# Mutating an antibody Fv against an XRE family transcriptional regulator

The target was an XRE family transcriptional regulator from Thermodesulfobacteriota, possibly a single domain of it: MCGEIRAQNATSEDDIQRLAAFHRRLVSGEEETFPAEVADRLLAGEHPVRVLRSHRGMTLQQVADACGVTNSHISQIEKGKRSMSTELLKKMAEALRVDAELLL

The starting Fv, numbered sequentially along each chain: VH: EVQLVESGGGLVQPGGSLRLSCAASGFTISNSEIHWVRQAPGKGLEWIGEIATASGNSNVHEKFKDRFTISVDKAKNSAYLQMNSLRAEDTAVYYCTRRPYPGSYGYYSDVWGQGTLVTVSS VL: DIQLTQSPSSLSASVGDRVTITCRASESISDKGDEYLQWYQQKPGKAPKLLIYAASKLESGVPSRFSGSGSGTDFTLTISSLQPEDFATYYCQQSLDPSTFGQGTKLEIK

The two are predicted to dock like this:
């Protein structure tokens, strides 16, 4: 189950996802709007997972449990020591309630 | 009563391989993380790695990543440490430990096995 | 890796003494008010036993003479009134990324 990538529209899946994320952001506004502090931290180069996890008030362990990984794994991602697989990126976006594009 | 029991230790020559088992009883292993820790004779504790047993996602310290792997078999309620290309410095007692599934403070090892000795010697 | 340095490396104390052991991390191991620091006791020939988790929380069944404190990089384990059964080696552990242990503090009781 983990790590499996569903191939619907093979060559443009990422483009479709980005377009869906843009449309959701446009339509629902309030879910895509973040305080200036969040934007400032992202612009300062802080890892988006850490910024958005902090914004959601979630602990490393809460995110780790939701994603089926360890808290150490999440910490390594936040420090830039480990990248996210496509599968983990999707789970992370669901756990943090944000578009996956924002976590890249 | 929650227990972890390690097995599979023994004497092995340099370059050899061993698979250690960590059998869980009194709880379902997939509701926890399993961590592997070792202790060389007369030395301190050294973390090897971990596995999120529900998903099978593992994380092995960079020091061991090329030689050691961690896995789980949910049907057998057990986790495993596969050790390859063993060296004399891998001689140690190997422990498995549990991190339970609780809320925000579930990142500590509350249950330890008794340990299994691995001796790497010619 | 985050290094943990314990002080002292060893000590001798008498029954009834108050004992403190410190653990210093090479970088902060706090996140959103959570402290990723544990204390373990290990007696010769035995597996480690959890005493304190999250810097200050006492594990079930551990005597109340044990306590932990600290945040960020500086942490302390205290035994308020040393008992003969407290002869052991004590380890701190950080569980943030990747997990590491202190070098240990050997406590001898006269």
């Amino acid at each position: 189950m983990c790590g499996e990538i569903r191939a619907q529209n093979a060559t443009s899946e990422d483009d479709i996802q980005r377009l869906a994320a843009f449309h959701r952001r446009l339509v629902s506004g309030e879910e895509e709007t973040f305080p200036a502090e969040v934007a400032d931290r992202l612009l300062a180069g802080e890892h988006p997972v850490r910024v958005l996890r902090s914004h959601r008030g979630m602990t490393l362990q809460q995110v780790a449990d939701a994603c089926g990984v360890t808290n150490s794994h999440i910490s390594q991602i936040e420090k830039g020591k480990r990248s996210m697989s496509t599968e983990l990126l999707k789970k992370m976006a669901e756990a943090l309630r944000v578009d996956a594009e924002l976590l890249l | 009563e929650v227990q972890l029991v390690e097995s599979g230790g023994g004497l092995v020559q340099p370059g050899g391989s061993l698979r250690l088992s960590c059998a869980a009883s009194g709880f379902t292993i997939s509701n926890s993380e399993i961590h592997w820790v070792r202790q060389a004779p007369g030395k301190g504790l050294e973390w090897i790695g971990e596995i999120a047993t529900a998903s099978g996602n593992s994380n092995v310290h960079e020091k061991f990543k090329d030689r050691f792997t961690i896995s789980v078999d949910k049907a057998k309620n057990s986790a495993y440490l596969q050790m390859n290309s063993l060296r004399a410095e891998d001689t140690a007692v190997y422990y498995c430990t549990r991190r339970p599934y609780p809320g925000s403070y579930g990142y500590y090892s509350d249950v330890w096995g008794q340990g299994t000795l691995v001796t790497v010697s010619s | 890796d985050i290094q943990l340095t314990q002080s002292p490396s060893s000590l001798s104390a008498s029954v009834g003494d108050r004992v403190t052991i410190t653990c210093r991390a090479s970088e902060s191991i706090s996140d959103k008010g959570d402290e990723y620091l544990q204390w373990y006791q290990q007696k010769p020939g035995k597996a480690p036993k959890l005493l304190i988790y999250a810097a200050s929380k006492l594990e079930s069944g551990v005597p109340s003479r044990f306590s932990g404190s600290g945040s960020g990089t500086d942490f302390t384990l205290t035994i308020s009134s040393l008992q003969p059964e407290d002869f052991a080696t004590y380890y701190c552990q950080q569980s943030l990324d990747p997990s590491t242990f202190g070098q240990g503090t050997k406590l001898e009781i006269k």

All structures here were modeled, so every effect on binding is a prediction, not a measurement.

## 1. Heavy-chain Asn57 and light-chain Lys32

With tyrosine in place of heavy-chain Asn57 and methionine in place of light-chain Lys32, the first mutant ranked better than the start and became the current lead. In CDR-H2, the tyrosine kept asparagine's contact with target Val69 and also reached His73. In CDR-L1, methionine added target Thr59 to lysine's contact with Gly57. Either extension of the packing may have helped.

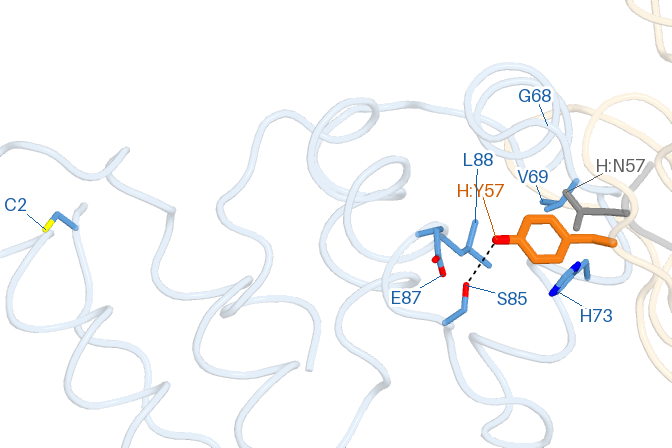
Tyrosine in place of heavy-chain Asn57 near target Val69 and His73, with the old side chain gray, the new one orange and target residues blue. Each close-up shows one of several predicted models, with close polar atoms joined by dashes; the text follows the consensus of the predictions, so the two can differ.

## 2. Heavy-chain Tyr101 and light-chain Ser95

Lysine in place of heavy-chain Tyr101, with threonine in place of light-chain Ser95, scored above the current lead and replaced it. The contacts did not explain why. The CDR-H3 tyrosine had packed against target Asp65 and hydrogen-bonded to its backbone, whereas lysine found no stable partner. Threonine, like serine, only grazed target Asn71 and Ser72.

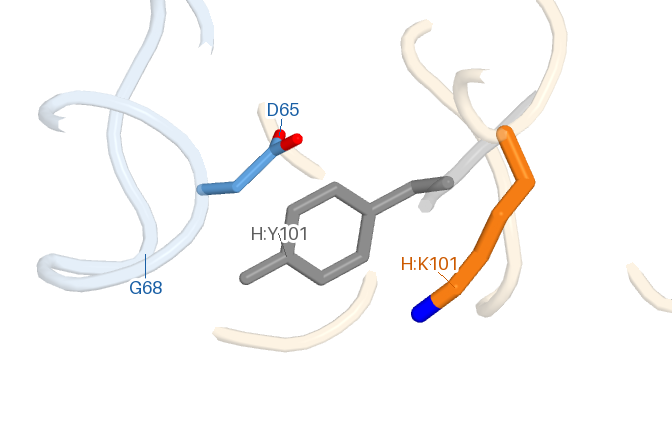
Lysine in place of heavy-chain Tyr101, with target Asp65 and Gly68.

## 3. Heavy-chain Ala52 and light-chain Tyr36

This mutant carried tryptophan in place of heavy-chain Ala52 and serine in place of light-chain Tyr36, and it ranked far worse. It could not be placed reliably on the target. Alanine had sat against target Val69, where tryptophan may have been too bulky, and serine probably could not cover target Leu60 and Asn71 as tyrosine had.

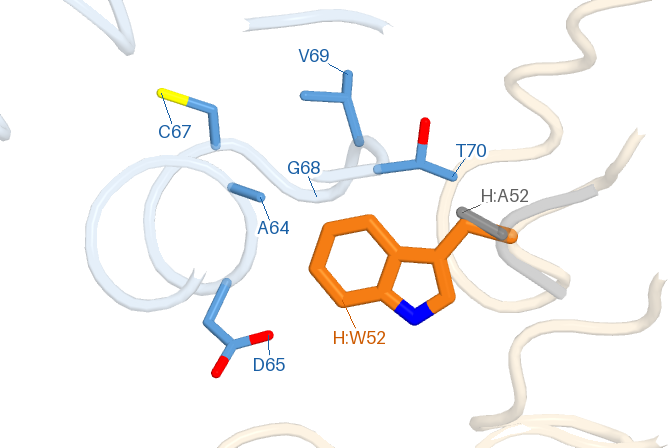
Tryptophan in place of heavy-chain Ala52, overlaid on the earlier pose near target Val69 and Thr70.

## 4. Heavy-chain Glu50 and light-chain Asp34

Leucine in place of heavy-chain Glu50 and histidine in place of light-chain Asp34 came out behind in the prediction. Leucine still touched target Thr70, but its hydrocarbon side chain could not make glutamate's hydrogen bonds to Thr70 and Ser72, a plausible cost. Histidine lost only a faint contact with target Thr59.

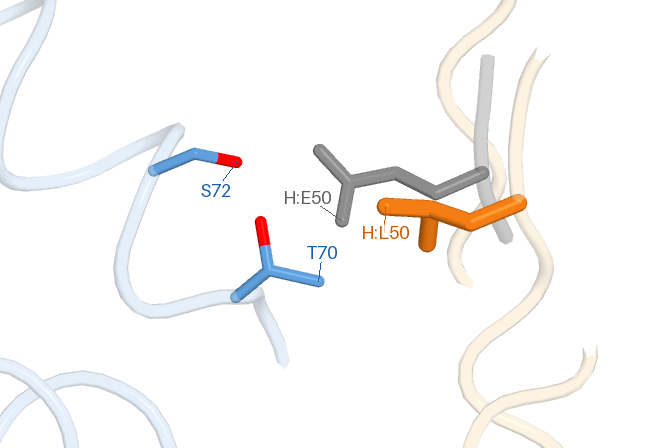
Leucine in place of heavy-chain Glu50, beside target Thr70 and Ser72.

## 5. Heavy-chain Glu50 and Arg99

The heavy chain next received tryptophan in place of Glu50 and tyrosine in place of Arg99, and scored far below the current lead. No trustworthy binding mode emerged. Arginine had only brushed target Asn71, but glutamate had engaged the hydroxyls of target Thr70 and Ser72, a job for which a large ring seemed poorly suited.

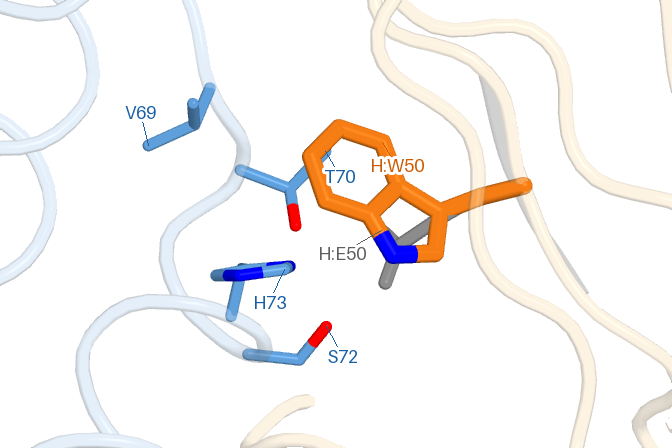
Tryptophan in place of heavy-chain Glu50, overlaid on the earlier pose near target Thr70 and Ser72.

## 6. Light-chain Glu27 and Asp97

Two light-chain charge reversals, lysine in place of Glu27 and arginine in place of Asp97, were predicted to be very harmful together. The mutant's position on the target was uncertain. The original acids had formed salt bridges with target Lys79 and Lys81, respectively, and Asp97 had also hydrogen-bonded to target Gln76. Positive side chains would likely be repelled by those lysines.

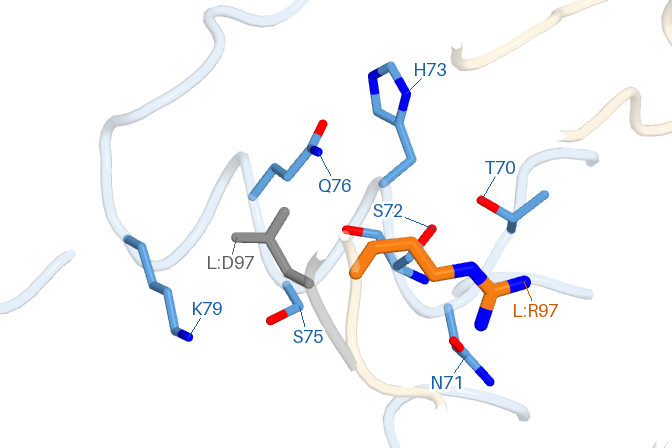
Arginine in place of light-chain Asp97, overlaid on the earlier pose near target Ser75, Gln76 and Lys79.

## 7. Heavy-chain Glu50 and Ala52

With glutamine in place of Glu50 and isoleucine in place of Ala52, this heavy-chain mutant was expected to be a weaker binder. Isoleucine touched target Thr70 as well as Val69, but glutamine made neither of glutamate's hydrogen bonds. Heavy-chain Ser55 also lost its bond to the backbone of target Gly68. New contacts elsewhere apparently did not compensate.

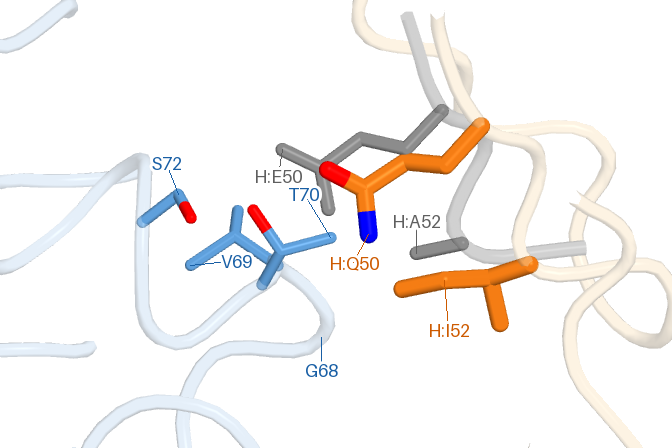
Glutamine and isoleucine in place of heavy-chain Glu50 and Ala52, near target Val69, Thr70 and Ser72.

## 8. Heavy-chain Glu50 and Tyr57

Glutamine in place of heavy-chain Glu50, now paired with valine in place of heavy-chain Tyr57, ranked worse. This time glutamine kept the hydrogen bond to target Ser72, though not the one to Thr70. Valine retained target Val69 but fell short of His73. Either loss could have mattered.

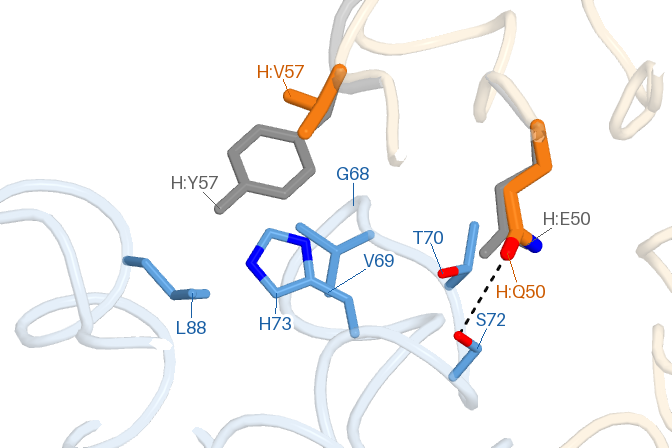
Glutamine and valine in place of heavy-chain Glu50 and Tyr57, near target Val69, Thr70, Ser72 and His73.

## 9. Heavy-chain Tyr107 and light-chain Tyr36

Leucine in place of heavy-chain Tyr107 and aspartate in place of light-chain Tyr36 scored below the current lead. Leucine gave up slight contacts with target Gln61 and Asn71. Aspartate hydrogen-bonded to target Asn71 but abandoned the ring's packing on that residue and Leu60, perhaps a poor trade beside a hydrophobic side chain. The salt bridge from light-chain Glu27 to target Lys79 also disappeared.

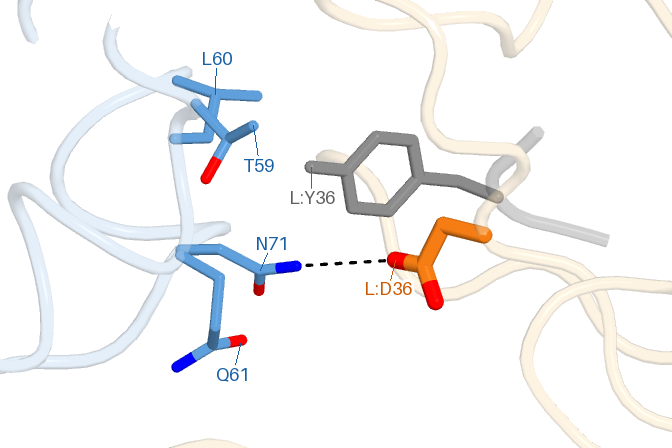
Aspartate in place of light-chain Tyr36, near target Leu60 and Asn71.

## 10. Heavy-chain Arg99 and Tyr107

In CDR-H3, tryptophan in place of Arg99 and glutamate in place of Tyr107 came out far behind in the prediction. Both original residues had been marginal to the interface. Tryptophan made no lasting contact, while glutamate gained packing and a hydrogen bond with target Asn71. These contacts left the drop unexplained, though the original residues may have supported the loop's shape.

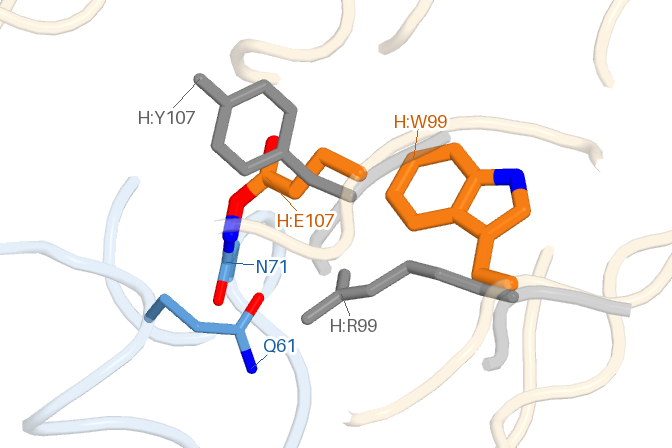
Tryptophan and glutamate in place of heavy-chain Arg99 and Tyr107, with target Gln61 and Asn71.

## 11. Heavy-chain Ala52 and Gly103

A heavy chain with valine in place of Ala52 and aspartate in place of Gly103 ranked far better, making this mutant the current lead. Valine packed on target Val69 as alanine had, possibly more snugly. Aspartate just reached target Gln61, where glycine had made no consistent contact. Heavy-chain Ser55 and Tyr57 gained packing on target Gly68 and Thr70, respectively, while a few other contacts faded. Neither mutation could be credited alone.

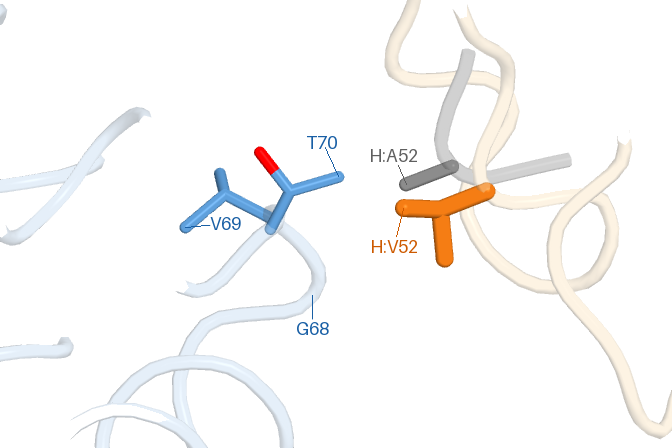
Valine in place of heavy-chain Ala52, beside target Gly68, Val69 and Thr70.

## 12. Heavy-chain Glu33 and Lys101

Glutamine in place of heavy-chain Glu33 and tyrosine in place of heavy-chain Lys101 were predicted to be harmless, but brought no gain and were not kept. In the current lead, the lysine had formed a salt bridge with target Asp65. Tyrosine lost it without replacement, suggesting it was dispensable. Glutamine, like glutamate, only skimmed the target.

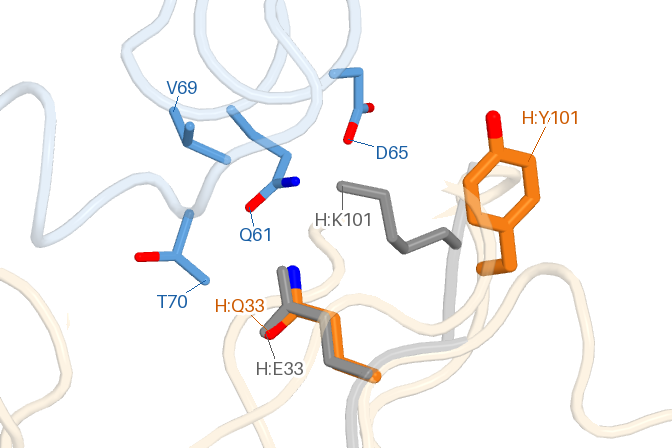
Glutamine and tyrosine in place of heavy-chain Glu33 and Lys101, near target Gln61, Asp65 and Thr70.

## 13. Heavy-chain Glu33 and Ala54

Combining glutamine in place of heavy-chain Glu33 with serine in place of heavy-chain Ala54 scored about level with the current lead, which stayed. Glutamine again lightly touched target Gln61 and Thr70, and neither alanine nor serine engaged the target. The CDR-H1 glutamate's charge appeared unnecessary.

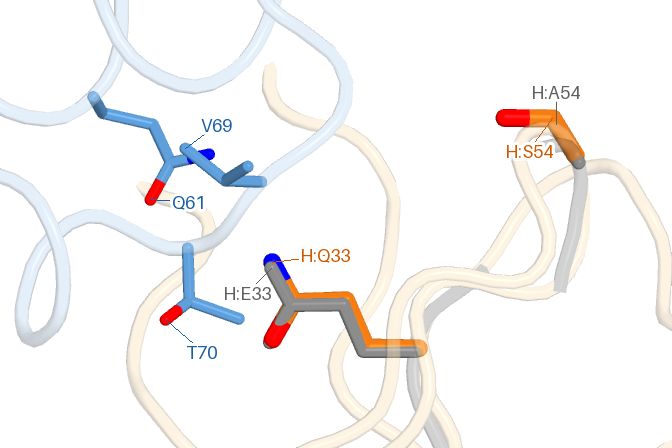
Glutamine and serine in place of heavy-chain Glu33 and Ala54, with target Gln61, Val69 and Thr70.

## 14. Heavy-chain Tyr107 and light-chain Asp31

Given tryptophan in place of heavy-chain Tyr107 and lysine in place of light-chain Asp31, the Fv was expected to be a much weaker binder. Modeling yielded no dependable complex. The aspartate had bridged target Arg50 and Arg53 and packed on Leu60, so lysine probably turned attraction into repulsion. Although tyrosine had hardly touched the target, the larger tryptophan may also have contributed.

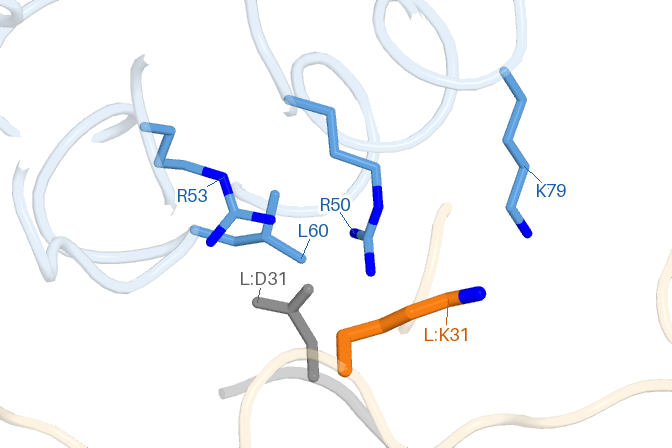
Lysine in place of light-chain Asp31, overlaid on the earlier pose near target Arg50, Arg53 and Leu60.

## 15. Heavy-chain Tyr57 and light-chain Thr95

Restoring two starting residues, asparagine in place of heavy-chain Tyr57 and serine in place of light-chain Thr95, ranked worse. Serine preserved threonine's backbone hydrogen bond to target Asn71, which pointed toward the heavy-chain mutation. Asparagine kept target Val69 and bonded to the Gly68 backbone, but lost tyrosine's packing on Thr70 and His73 and its hydrogen bond to His73.

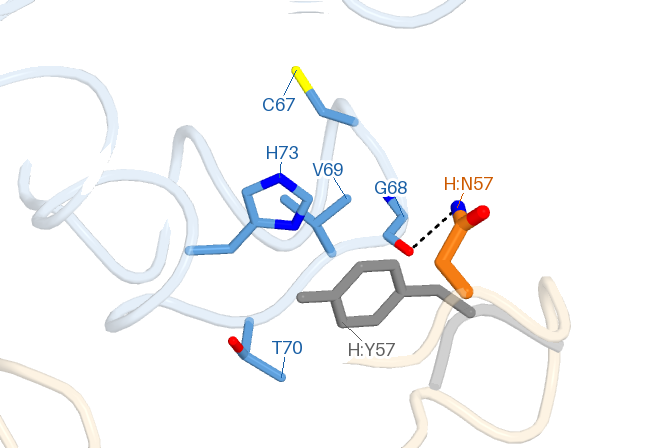
Asparagine in place of heavy-chain Tyr57, near target Gly68, Val69, Thr70 and His73.

## 16. Heavy-chain Glu33 and light-chain Thr95

Tyrosine in place of both heavy-chain Glu33 and light-chain Thr95 was predicted to be harmful. The contacts gave no clear reason: the heavy-chain tyrosine gained hydrogen bonds to target Gln61 and Asp65, and the light-chain one kept the backbone bond to target Asn71. Extra hydrogen bonds did not guarantee a better ranking.

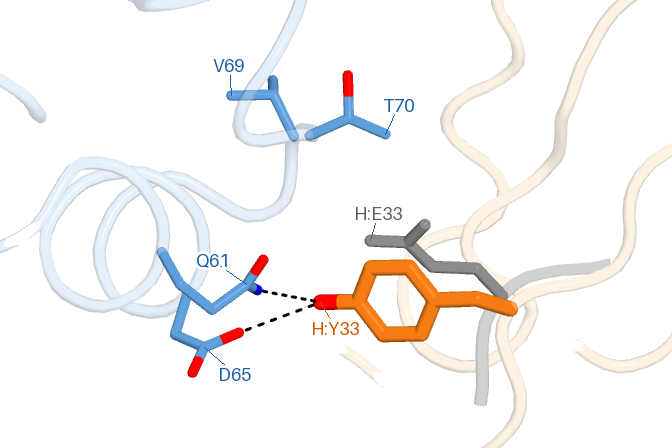
Tyrosine in place of heavy-chain Glu33, near target Gln61 and Asp65.

## 17. Heavy-chain Ser55 and light-chain Asp97

The mutant with glutamine in place of heavy-chain Ser55 and serine in place of light-chain Asp97 scored far below the current lead. Glutamine still touched target Gly68 but lost the hydrogen bond to its backbone. In CDR-L3, serine made only glancing contacts where aspartate had hydrogen-bonded to target Ser75 and bridged Lys79 and Lys81. Merely removing this charge may have been costly.

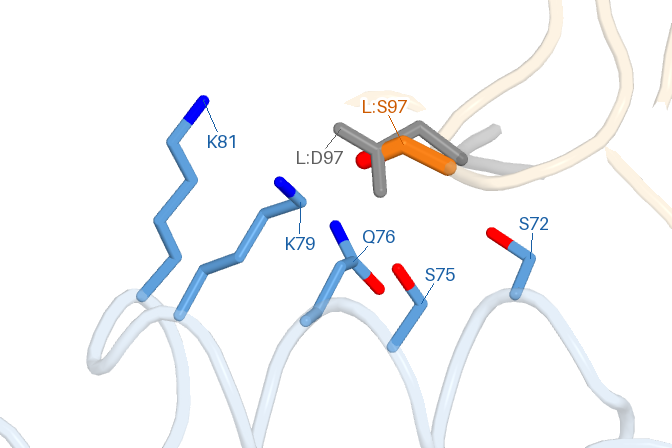
Serine in place of light-chain Asp97, near target Ser75, Lys79 and Lys81.

## 18. Light-chain Asp31 and Asp97

Alanine in place of light-chain Asp31 and glutamine in place of light-chain Asp97 came out far behind in the prediction. The Fv had no convincing placement on the target. Neither neutral side chain could supply the aspartates' salt bridges to target Arg50, Arg53, Lys79 and Lys81, which likely helped anchor the light chain.

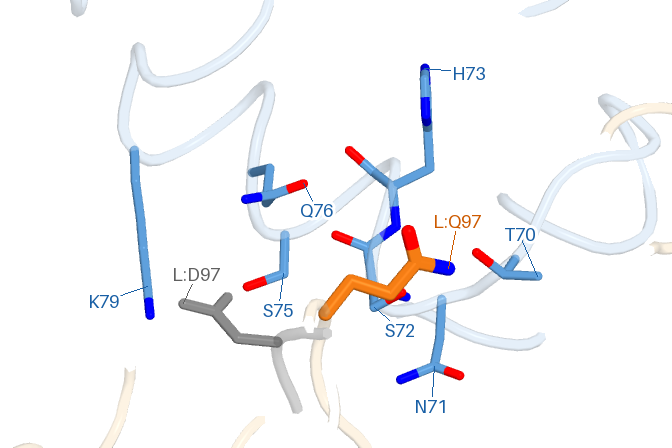
Glutamine in place of light-chain Asp97, overlaid on the earlier pose near target Ser75, Gln76 and Lys79.

## What the predictions favored

Mutant 11 was the best overall, ranking far better than the start with a confidently modeled interface. It carried heavy-chain Val52, Tyr57, Lys101 and Asp103, and light-chain Met32 and Thr95.

Its sequence: VH: EVQLVESGGGLVQPGGSLRLSCAASGFTISNSEIHWVRQAPGKGLEWIGEIVTASGYSNVHEKFKDRFTISVDKAKNSAYLQMNSLRAEDTAVYYCTRRPKPDSYGYYSDVWGQGTLVTVSS VL: DIQLTQSPSSLSASVGDRVTITCRASESISDMGDEYLQWYQQKPGKAPKLLIYAASKLESGVPSRFSGSGSGTDFTLTISSLQPEDFATYYCQQTLDPSTFGQGTKLEIK

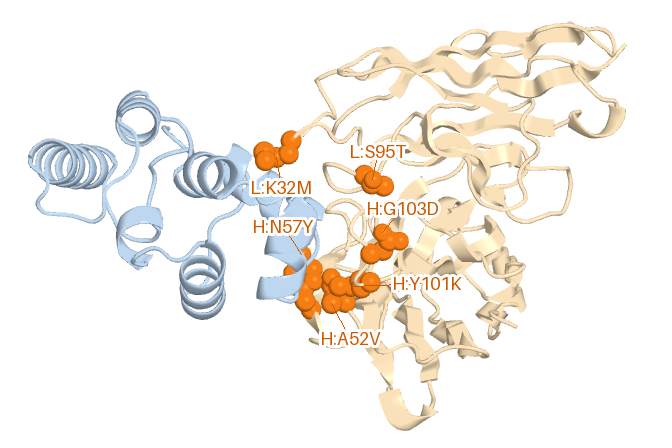
The final complex, with the target pale blue, the binder pale orange and side chains that differ from the start as orange spheres.

Mutations came in pairs, so individual preferences remained inferences. The predictions favored light-chain acids facing the target's basic residues: Asp31 opposite Arg50 and Arg53, Asp97 opposite Lys79 and Lys81, and Glu27 opposite Lys79. Every mutant that neutralized or reversed one of these acids ranked far worse.

Along the target's Gly68 to His73 stretch, the predictions favored heavy-chain side chains matched in size and polarity: Glu50 hydrogen-bonding to Thr70, a modest hydrophobic Val52 against Val69, a small Ser55 bonding to the Gly68 backbone, and an aromatic Tyr57 reaching His73.

Glutamine at heavy-chain position 33, serine at 54 and tyrosine at 101 appeared tolerated. The changes to avoid, by these predictions, were losing the light-chain acids or heavy-chain Glu50, putting tryptophan at heavy-chain position 52, shrinking heavy-chain Tyr57 or light-chain Tyr36, and replacing heavy-chain Arg99 or Tyr107, despite how little those last two touched the target.